# Greasy strand, charged rim: fitting a nanobody to an oxidoreductase

Some protein surfaces ask for two kinds of chemistry at once. This one has a greasy strand and a greasy helix face, with positive charges set close beside them. A binder has to cover the oily parts with side chains that like to leave water, yet still offer negative charge to the lysine and arginine nearby. A side chain that suits one patch can be a poor neighbor for the next.

## The site and the starting binder

The target is an NAD(P)H-dependent oxidoreductase from Eubacteriales incertae sedis, and the sequence here may be one domain of it. The binder is a nanobody, numbered sequentially along the chain shown.

Target sequence: MNILVLNASPKGKNSATVQTALYLQALHPEHTFTFLPVGQRIKSYESDFTPVRQALEQADLVLFCYPVYTFIAPYQLHRLMELIAADGVDLSGKFASQITTSKHFYDVTAHRYVEENCLDFGMKVIRGLSADMEDLLQEKGQQEARMFFDQLIFSCAHGPFVTPSPKAPHHPPRLYQSSLSPRSQKPGER

Starting binder sequence: QVQLQESGGGLVQAGGSLRLSCAASGSFYSIIEMGWYRQAPGKQRELVAAIYSGGIAEYANSVKGRFTISRDNAANTVYLQMNSLKPEDTAVYYCNVDVVTRSLLSYDYWGQGTQVTVSS

Predicted complex (target, then binder):
Amino acid sequence: MNILVLNASPKGKNSATVQTALYLQALHPEHTFTFLPVGQRIKSYESDFTPVRQALEQADLVLFCYPVYTFIAPYQLHRLMELIAADGVDLSGKFASQITTSKHFYDVTAHRYVEENCLDFGMKVIRGLSADMEDLLQEKGQQEARMFFDQLIFSCAHGPFVTPSPKAPHHPPRLYQSSLSPRSQKPGER
Amino acid sequence: QVQLQESGGGLVQAGGSLRLSCAASGSFYSIIEMGWYRQAPGKQRELVAAIYSGGIAEYANSVKGRFTISRDNAANTVYLQMNSLKPEDTAVYYCNVDVVTRSLLSYDYWGQGTQVTVSS
Repeated sequence: MNILVLNASPKGKNSATVQTALYLQALHPEHTFTFLPVGQRIKSYESDFTPVRQALEQADLVLFCYPVYTFIAPYQLHRLMELIAADGVDLSGKFASQITTSKHFYDVTAHRYVEENCLDFGMKVIRGLSADMEDLLQEKGQQEARMFFDQLIFSCAHGPFVTPSPKAPHHPPRLYQSSLSPRSQKPGER
Repeated sequence: QVQLQESGGGLVQAGGSLRLSCAASGSFYSIIEMGWYRQAPGKQRELVAAIYSGGIAEYANSVKGRFTISRDNAANTVYLQMNSLKPEDTAVYYCNVDVVTRSLLSYDYWGQGTQVTVSS
């Protein structure tokens, strides 16, 4: 498969999520991985989205890699989603998943946000990996990454995956009434 | 350790062409990105073009349609074909390579720089 890793980390190349993706690349030479430094290049991509559009068009599977410092995704990931939507690139039938790190394992809202945007893009969505930032150096974290990727590739071929709702008018989710108010918290020190 | 060998700069008249090359050698796991930056006197270093492992290219707005970046993955070499050169393209051009070590850490390596001078 052609796998596109969109590194939306503001810290760039040495983020734990990108190191996880590099680890998976090293174990799977049968797949082609392409890495784009979206977090570090987001302003360039605001000016010219062409490199991201071309990479998205060529991908079979898109992996969004980003940290969750609080309960929400970083600005760079939110901006990436807005740019994909504004560009209008056709992502129908492509697979989407994600790899995140969180100090508190509270990234459920961020995962939902990415999943819902990818469904709006027409993508087939597969459950992501939520990892502890320090676990990749340990056998447990490496095992979780391997199991995640094996399940991800299996799901691309055989399911399960979530498909977009067919062509009905889209309504905003009503879930905001039942939980903590979404609160933007500034990212921690980088 | 990674070493970068740059070549291809020089003096050219406006409207002319040059081809830069940069070969990476040494011990590493992979190369995610290769590219060219430039710095004119009194200005900050700026991205000119980058090419990713999947062959996707990125260009500064000022060079689109005139410059073409390409990559030979077997030779770990990046090329910049510069056509329709303008006096504004006069700068020192630096090769930049994003190298992944066997410890899966990324580091930027920079070439020594190659002068490109475009006369009017």

All structures and outcomes here are computed, not measured: a structure prediction model scored each interface, and those scores decide every comparison.

In the starting model, CDR2 covers the target's strand. Binder Y52 lies against target L36 and P37 and hydrogen-bonds to target R41 and Y45, while binder I56 sits on target P51, Q54 and A55. Binder E33 and E58 form salt bridges with target R41. In CDR3, binder D98 and D108 pair with target K13, and V100 and L104 rest on target L22. In CDR1, binder Y29 sits on target A26.

## CDR1 and CDR2, from A26 to the strand

Trial 1 combines two mutations, Y29->H in CDR1 and A57->K in CDR2. The binder with both should bind the target about as avidly as the starting design, which therefore remains the best design so far. Y29 touches target A26 and hydrogen-bonds to its backbone; H29 keeps the touch but loses the bond. A57 only grazes target P51 and Q54, and K57 does little more. Perhaps the contact with A26 matters more here than the hydrogen bond, though a second mutation is in play.

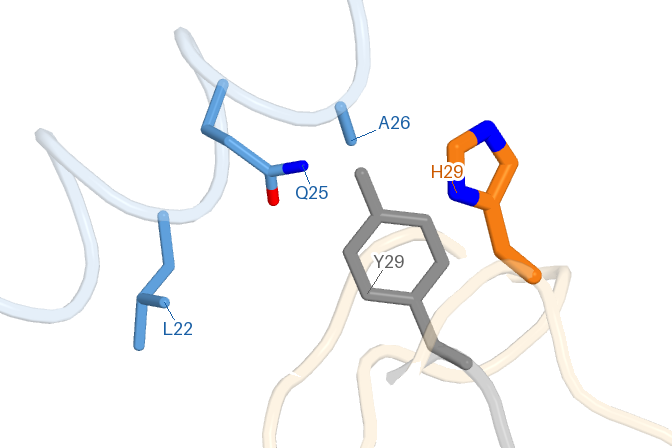
Y29->H beside target residues L22, Q25 and A26, with the old side chain in gray, the new one in orange and the target's residues in blue. The close-ups each come from a single predicted structure, whose polar contacts are dashed; only those that persist from model to model count as bonds in the text.

Trial 2 brings together Y29->Q and Y52->E. It is this double variant whose binding to the target is assessed, and that binding is predicted to be far weaker than that of the best design so far, which stays in place. The model finds no dependable placement for either new side chain. Y52 had covered target L36 and P37, and a likely problem is that glutamate brings a negative charge to a greasy surface. Q29 may share the blame.

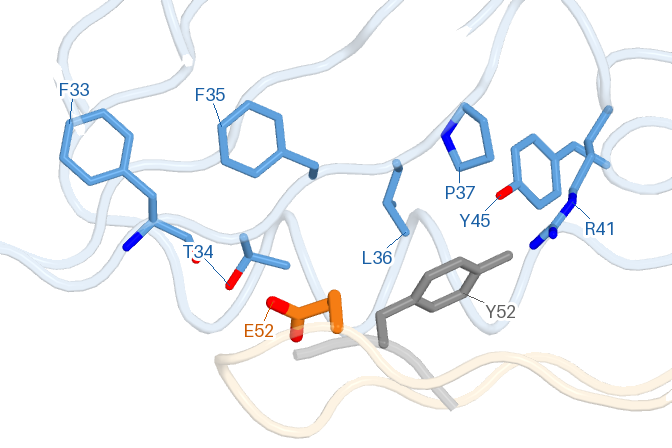
Y52->E beside target residues F33, T34, F35, L36, P37, R41 and Y45.

Trial 3 joins Y52->R in CDR2 to D108->P in CDR3. Together they yield a binder that, compared to the best design so far, is expected to grip the target far less firmly, so nothing is carried forward. Again neither new residue gets a trustworthy position. Arginine is charged like the glutamate before it, and it also arrives next to the target's own R41, so repulsion is a reasonable guess. Meanwhile, proline cannot replace the salt bridge from D108 to target K13. The two effects can't be separated.

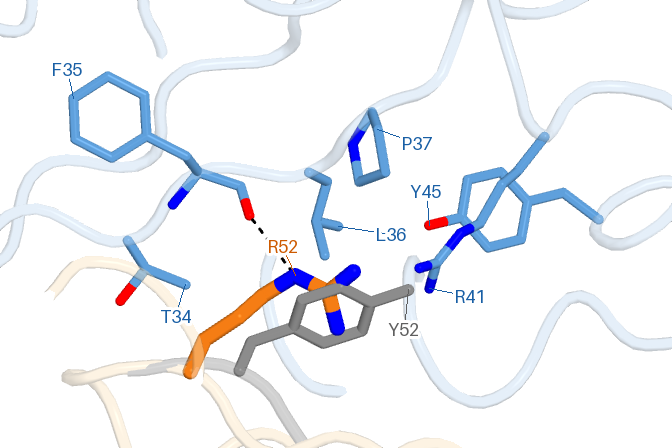
Y52->R beside target residues T34, F35, L36, P37, R41 and Y45.

## CDR3 at K13, CDR2 at P51

Trial 4 changes two CDR3 residues, D98->G and V100->P. If we introduce both, what we should see is looser predicted binding, and the best design so far is unchanged. D98 touches target K13 and forms a salt bridge with it; G98 has no side chain to do either. P100 still rests on target L22, as V100 did. The loss of negative charge facing the lysine is the plainest explanation, but the salt bridge from binder E33 to target R41 disappears too, so the disturbance spreads beyond CDR3.

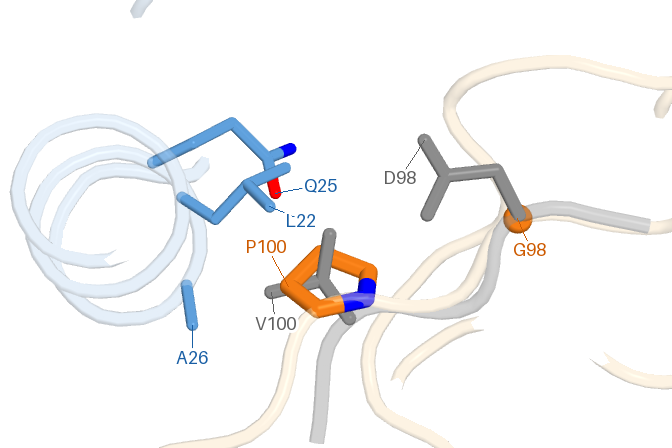
D98->G and V100->P near target residues L22, Q25 and A26, with the old binder laid onto the new pose.

Trial 5 pairs Y52->M with I56->W, both in CDR2. The binder with these mutations should bind the target far less avidly than the best design so far, which is kept. Y52 covers L36 and P37 on the target, while I56 fills the space over P51, Q54 and A55. The model is unsure where either replacement goes. Methionine is greasy but not aromatic, and tryptophan is much bulkier than isoleucine; either change could upset the fit.

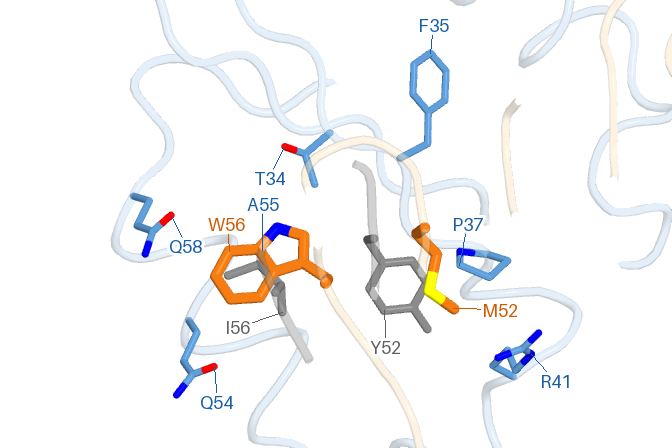
Y52->M and I56->W beside target residues T34, F35, P37, R41, Q54, A55 and Q58.

Trial 6 sets Y52->S alongside S106->L in CDR3. It is the variant with both whose binding is modelled here, and that binding is weaker than that of the best design so far, which stands. S52 merely brushes target T34 and F35, leaving L36 and P37 without their cover, probably because serine is too small. L106, by contrast, keeps S106's contact with target K13 and adds one with L22. The salt bridge from binder D108 to K13 is lost, however, so L106 can't be cleared of blame.

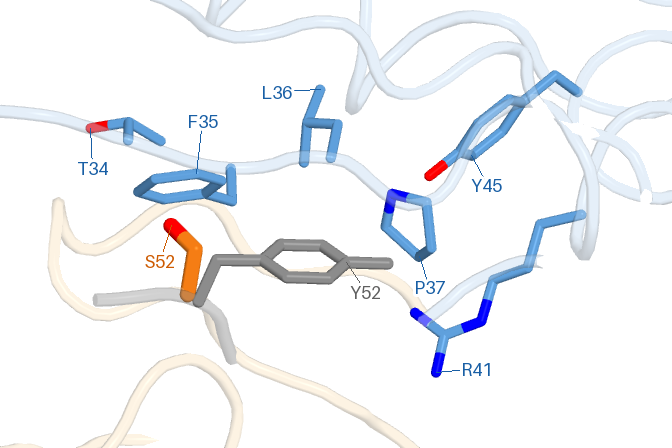
Y52->S beside target residues T34, F35, L36, P37, R41 and Y45.

Trial 7 returns to CDR3 with D98->S and L105->V. This yields a binder that, compared to the best design so far, is predicted to grip the target less firmly, and it is not adopted. S98 still touches target K13 and hydrogen-bonds to it, but the salt bridge is gone. Serine is polar without being charged, which may make it a weaker partner for a lysine. L105 was at the edge of the interface and V105 remains there, so its part looks small.

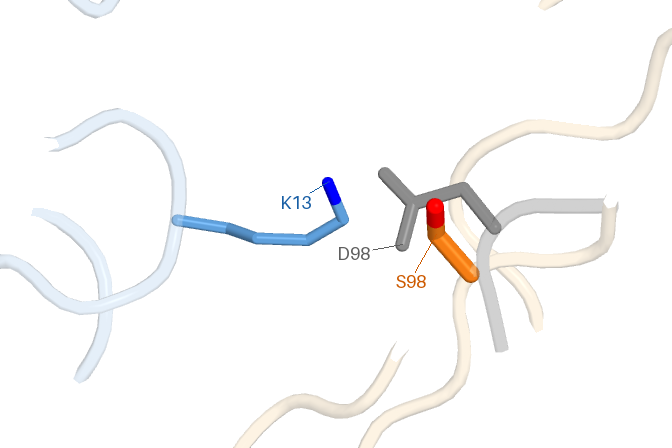
D98->S beside target residue K13.

## Around R41 and the neighboring helix

Trial 8 combines Y29->I in CDR1 with E58->R in CDR2. If we introduce them, what we should see is much looser binding, by the model's reckoning, and the best design so far stays put. E58 forms a salt bridge with target R41 and rests on P51. R58 puts positive charge where negative charge had faced an arginine, so repulsion is the likely trouble. Neither new side chain has a reliable modelled position, and I29 may contribute.

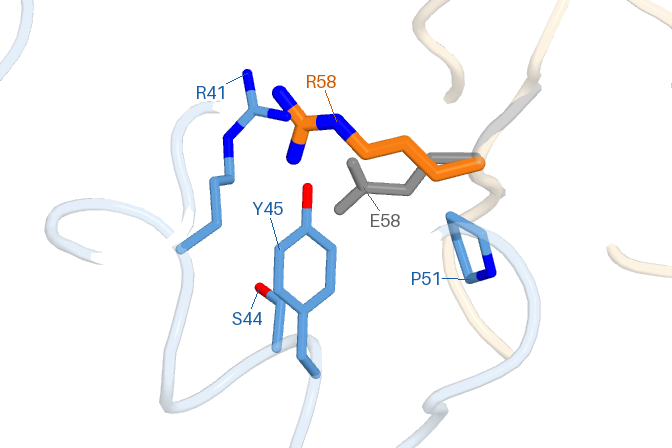
E58->R near target residues R41, S44, Y45 and P51, with the variant laid onto the earlier design's pose.

Trial 9 introduces Y52->F and I56->P, both in CDR2. The binder with this pair should bind the target far less avidly than the best design so far, which is retained. F52 keeps the aromatic ring and drops only the hydroxyl. P56 is a larger departure: it is smaller than isoleucine and stiffens the loop, which may disturb the fit over target P51, Q54 and A55. With no dependable pose for either residue, the contacts can't apportion the damage.

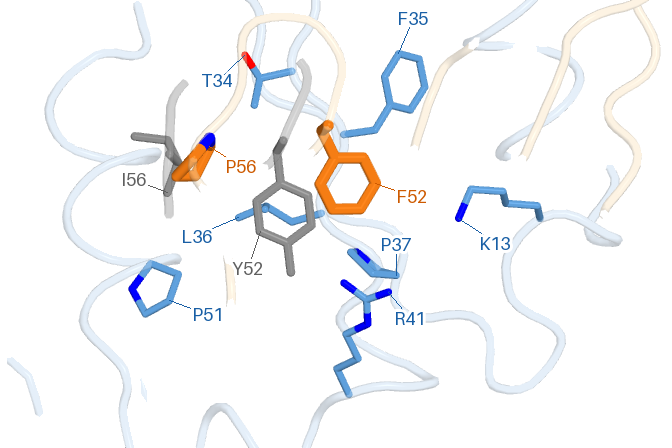
Y52->F and I56->P beside target residues K13, T34, F35, L36, P37, R41 and P51.

Trial 10 has G54->P in CDR2 and D108->N in CDR3. It is this variant whose binding is predicted, and that binding is far weaker than that of the best design so far, which again is kept. G54 itself hardly meets the target, and neither does P54. Its neighbors suffer more: binder S53 loses its hydrogen bond to the backbone of target F33, and I56 loses P51. Proline's rigidity may have shifted the loop. N108, now uncharged, no longer holds target K13.

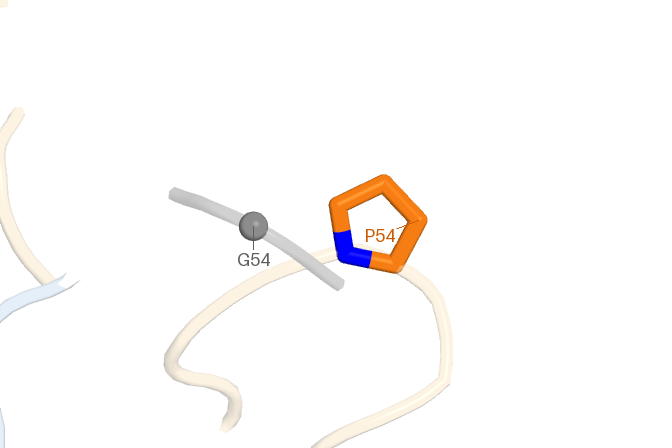
G54->P with the old binder laid onto the new pose, where no target residue is close enough to be drawn.

## Positions 52, 106 and 57

Trial 11 couples Y52->F with S106->Y. The result is a binder that, compared to the best design so far, is expected to grip the target about as firmly, so the sequence does not change. F52 loses the hydrogen bonds to target R41 and Y45 but stays on L36 and P37. Y106 keeps S106's contact with K13 and gains L22, while giving up the backbone hydrogen bond to target N14. The ring at 52 seems to matter more than its hydroxyl, unless Y106 is making up for a loss.

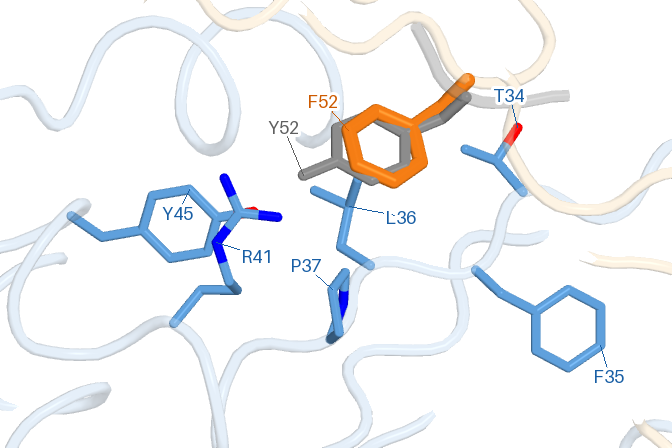
Y52->F beside target residues T34, F35, L36, P37, R41 and Y45.

Trial 12 brings in Y29->S and S106->N. If we introduce both, what we should see is looser predicted binding, and the best design so far holds its place. S29 has no lasting contact with the target, plausibly because it is too short to replace tyrosine on A26. N106 touches target L22 but gives up both K13 and the backbone hydrogen bond to N14. Extra contacts from binder E58 to target R41 and Y45 do not make up the difference.

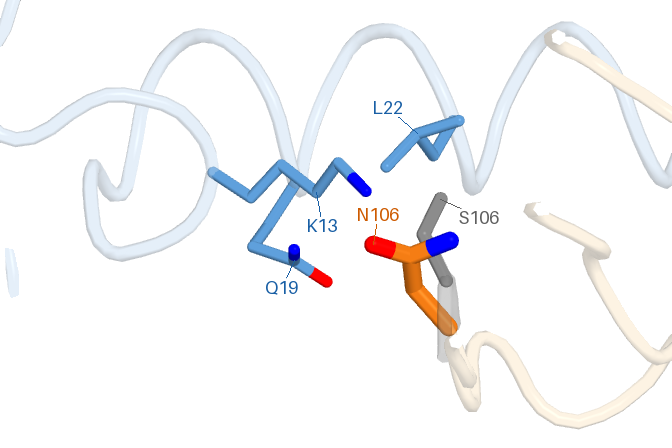
S106->N near target residues K13, Q19 and L22, with the old binder laid onto the new pose.

Trial 13 puts Y52->F together with A57->T. The binder with both should bind the target more avidly than the best design so far, and it takes over that role. F52 again covers target L36 and P37 without the hydrogen bonds to R41 and Y45. T57, like A57, only skims P51 and Q54. A greasier ring may suit this greasy strand, but the listed contacts show no new gain, and the credit can't be divided between the two mutations.

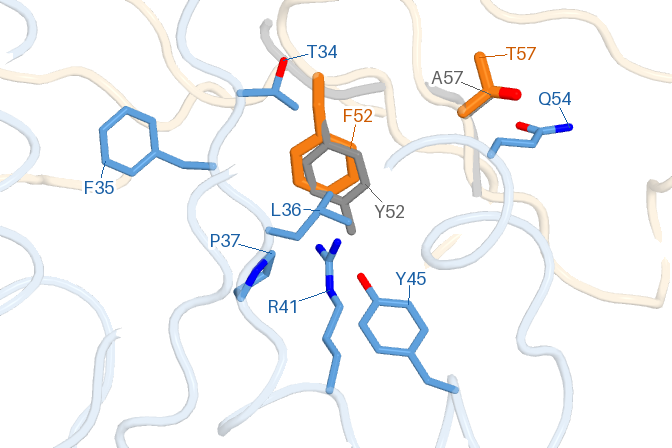
Y52->F and A57->T beside target residues T34, F35, L36, P37, R41, Y45 and Q54.

## CDR3 over L22, CDR1 at Q25

Trial 14 starts from the design with F52 and T57 and adds L104->E and S106->G. It is this variant whose binding is assessed, and that binding is predicted to be weaker than that of the best design so far, which is kept. L104 rests on target Y23, and its backbone hydrogen-bonds to Q19; E104 keeps neither contact. A charged side chain is probably a poor replacement for a greasy one here. G106 scarcely reaches K13 and L22, so it may add to the loss.

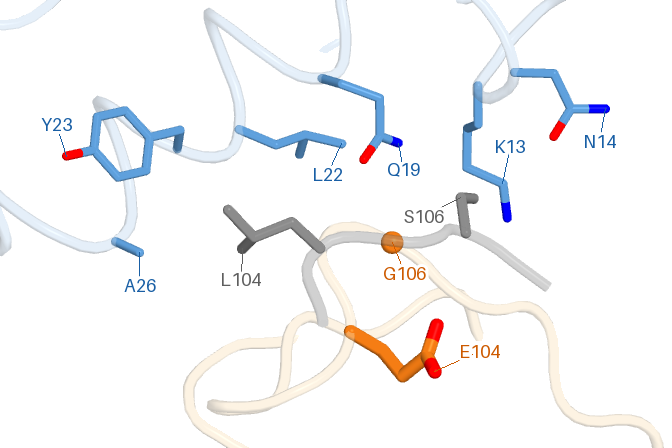
L104->E and S106->G beside target residues K13, N14, Q19, L22, Y23 and A26.

Trial 15 makes S30->N in CDR1 and S106->I in CDR3. These yield a binder that, compared to the best design so far, is predicted to grip the target more firmly, and both are carried forward. S30 only skims target Q25, whereas N30 hydrogen-bonds to it. I106 keeps the contact with K13 and the backbone hydrogen bond to N14, and adds L22. More greasy surface over that leucine is a sensible explanation, with N30 as a possible partner in the gain.

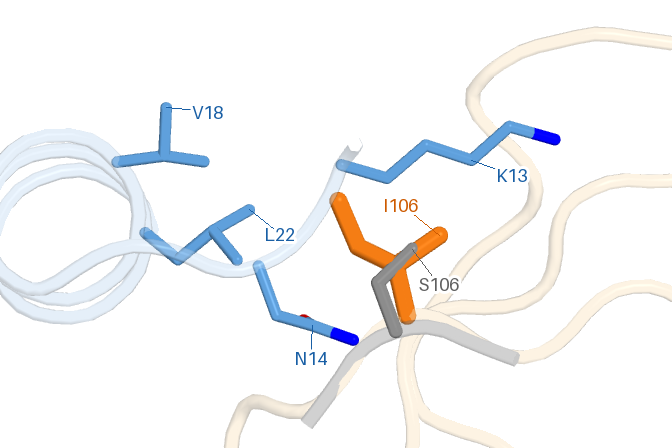
S106->I beside target residues K13, N14, V18 and L22.

## Across the three loops

Trial 16 tests I32->L in CDR1 with D98->E in CDR3. If we introduce them, what we should see is steady predicted binding, so the best design so far is left as it is. L32 stays on target F35, as I32 did, and E98 keeps both the contact and the salt bridge with K13. Each swap preserves the character of the side chain, greasy for greasy and acid for acid, which fits the even result.

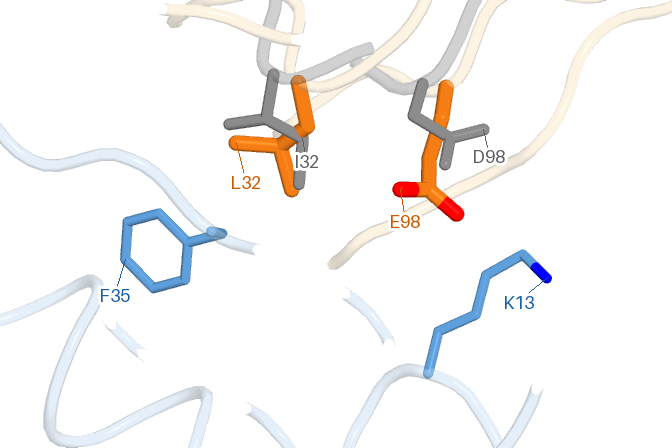
I32->L and D98->E beside target residues K13 and F35.

Trial 17 applies T57->A and I106->S, restoring the starting residues at both positions. The binder with them should bind the target less avidly than the best design so far, which keeps T57 and I106. S106 retains K13 and the backbone hydrogen bond to N14 but loses L22, so the missing greasy contact is a likely cause. A57 still lies at the margin, and its share is unclear.

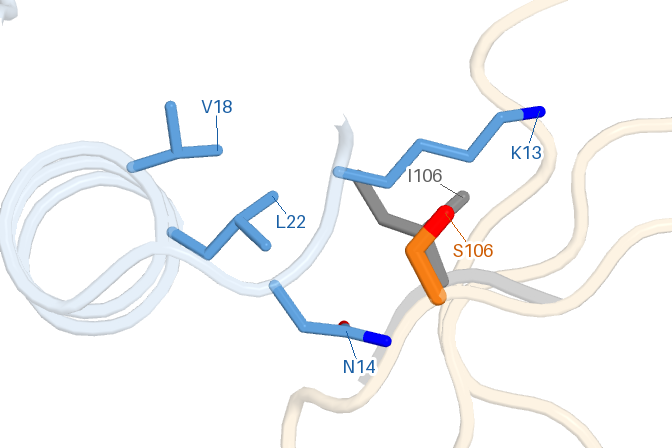
I106->S beside target residues K13, N14, V18 and L22.

Trial 18 combines Y29->R with V100->T. It is this variant whose binding is modelled, and that binding is roughly on par with that of the best design so far, which is not replaced. R29 has only a light touch on target A26, and the hydrogen bond from binder N30 to Q25 is lost. T100 still rests on L22. New contacts elsewhere, including a hydrogen bond from binder Y37 to target R41, may offset the losses.

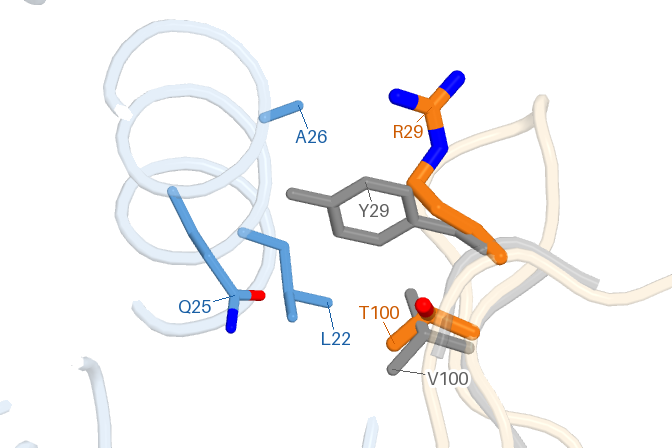
Y29->R and V100->T beside target residues L22, Q25 and A26.

## The whole interface

The overall best is the design from trial 15, which carries S30->N, Y52->F, A57->T and S106->I. It is predicted to bind far better than the starting design.

Final binder sequence: QVQLQESGGGLVQAGGSLRLSCAASGSFYNIIEMGWYRQAPGKQRELVAAIFSGGITEYANSVKGRFTISRDNAANTVYLQMNSLKPEDTAVYYCNVDVVTRSLLIYDYWGQGTQVTVSS

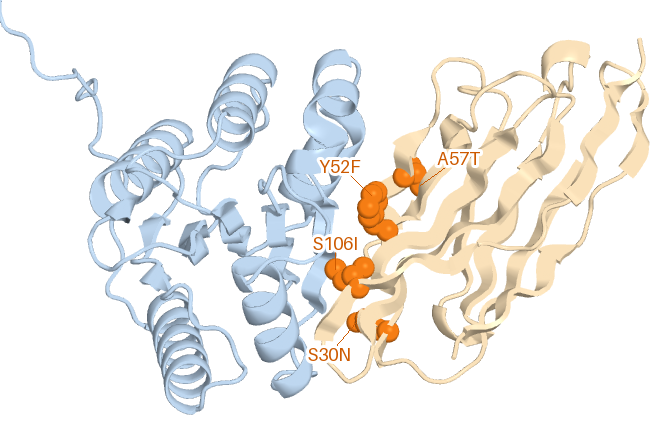
The whole final complex, with the target in pale blue, the binder in pale orange and the side chains that differ from the start as orange spheres.

## What this target wants from a binder

The predictions favor an aromatic ring at binder position 52, over target L36 and P37. Phenylalanine appears in the improved design, while variants with glutamate, arginine, methionine or serine there all fall behind, each alongside a second mutation. Position 56 seems to want its isoleucine over P51, Q54 and A55; tryptophan and proline both coincide with large losses, though position 52 changes each time.

In CDR3, position 106 looks best with a greasy side chain that reaches L22 while staying on K13, and isoleucine does this without losing the backbone bond to N14. Position 104 also appears to prefer a greasy residue, and position 100 tolerates threonine on L22.

Charge should be matched to its neighbor. The predictions favor an acid at 98, facing K13, where glutamate serves about as well as aspartate, and an acid at 58, facing R41. Position 29 is more forgiving, since histidine and arginine both appear in variants that hold level. What to avoid, as far as these paired mutations can show, is charge over the greasy strand, positive charge beside R41, and proline in the CDR2 loop.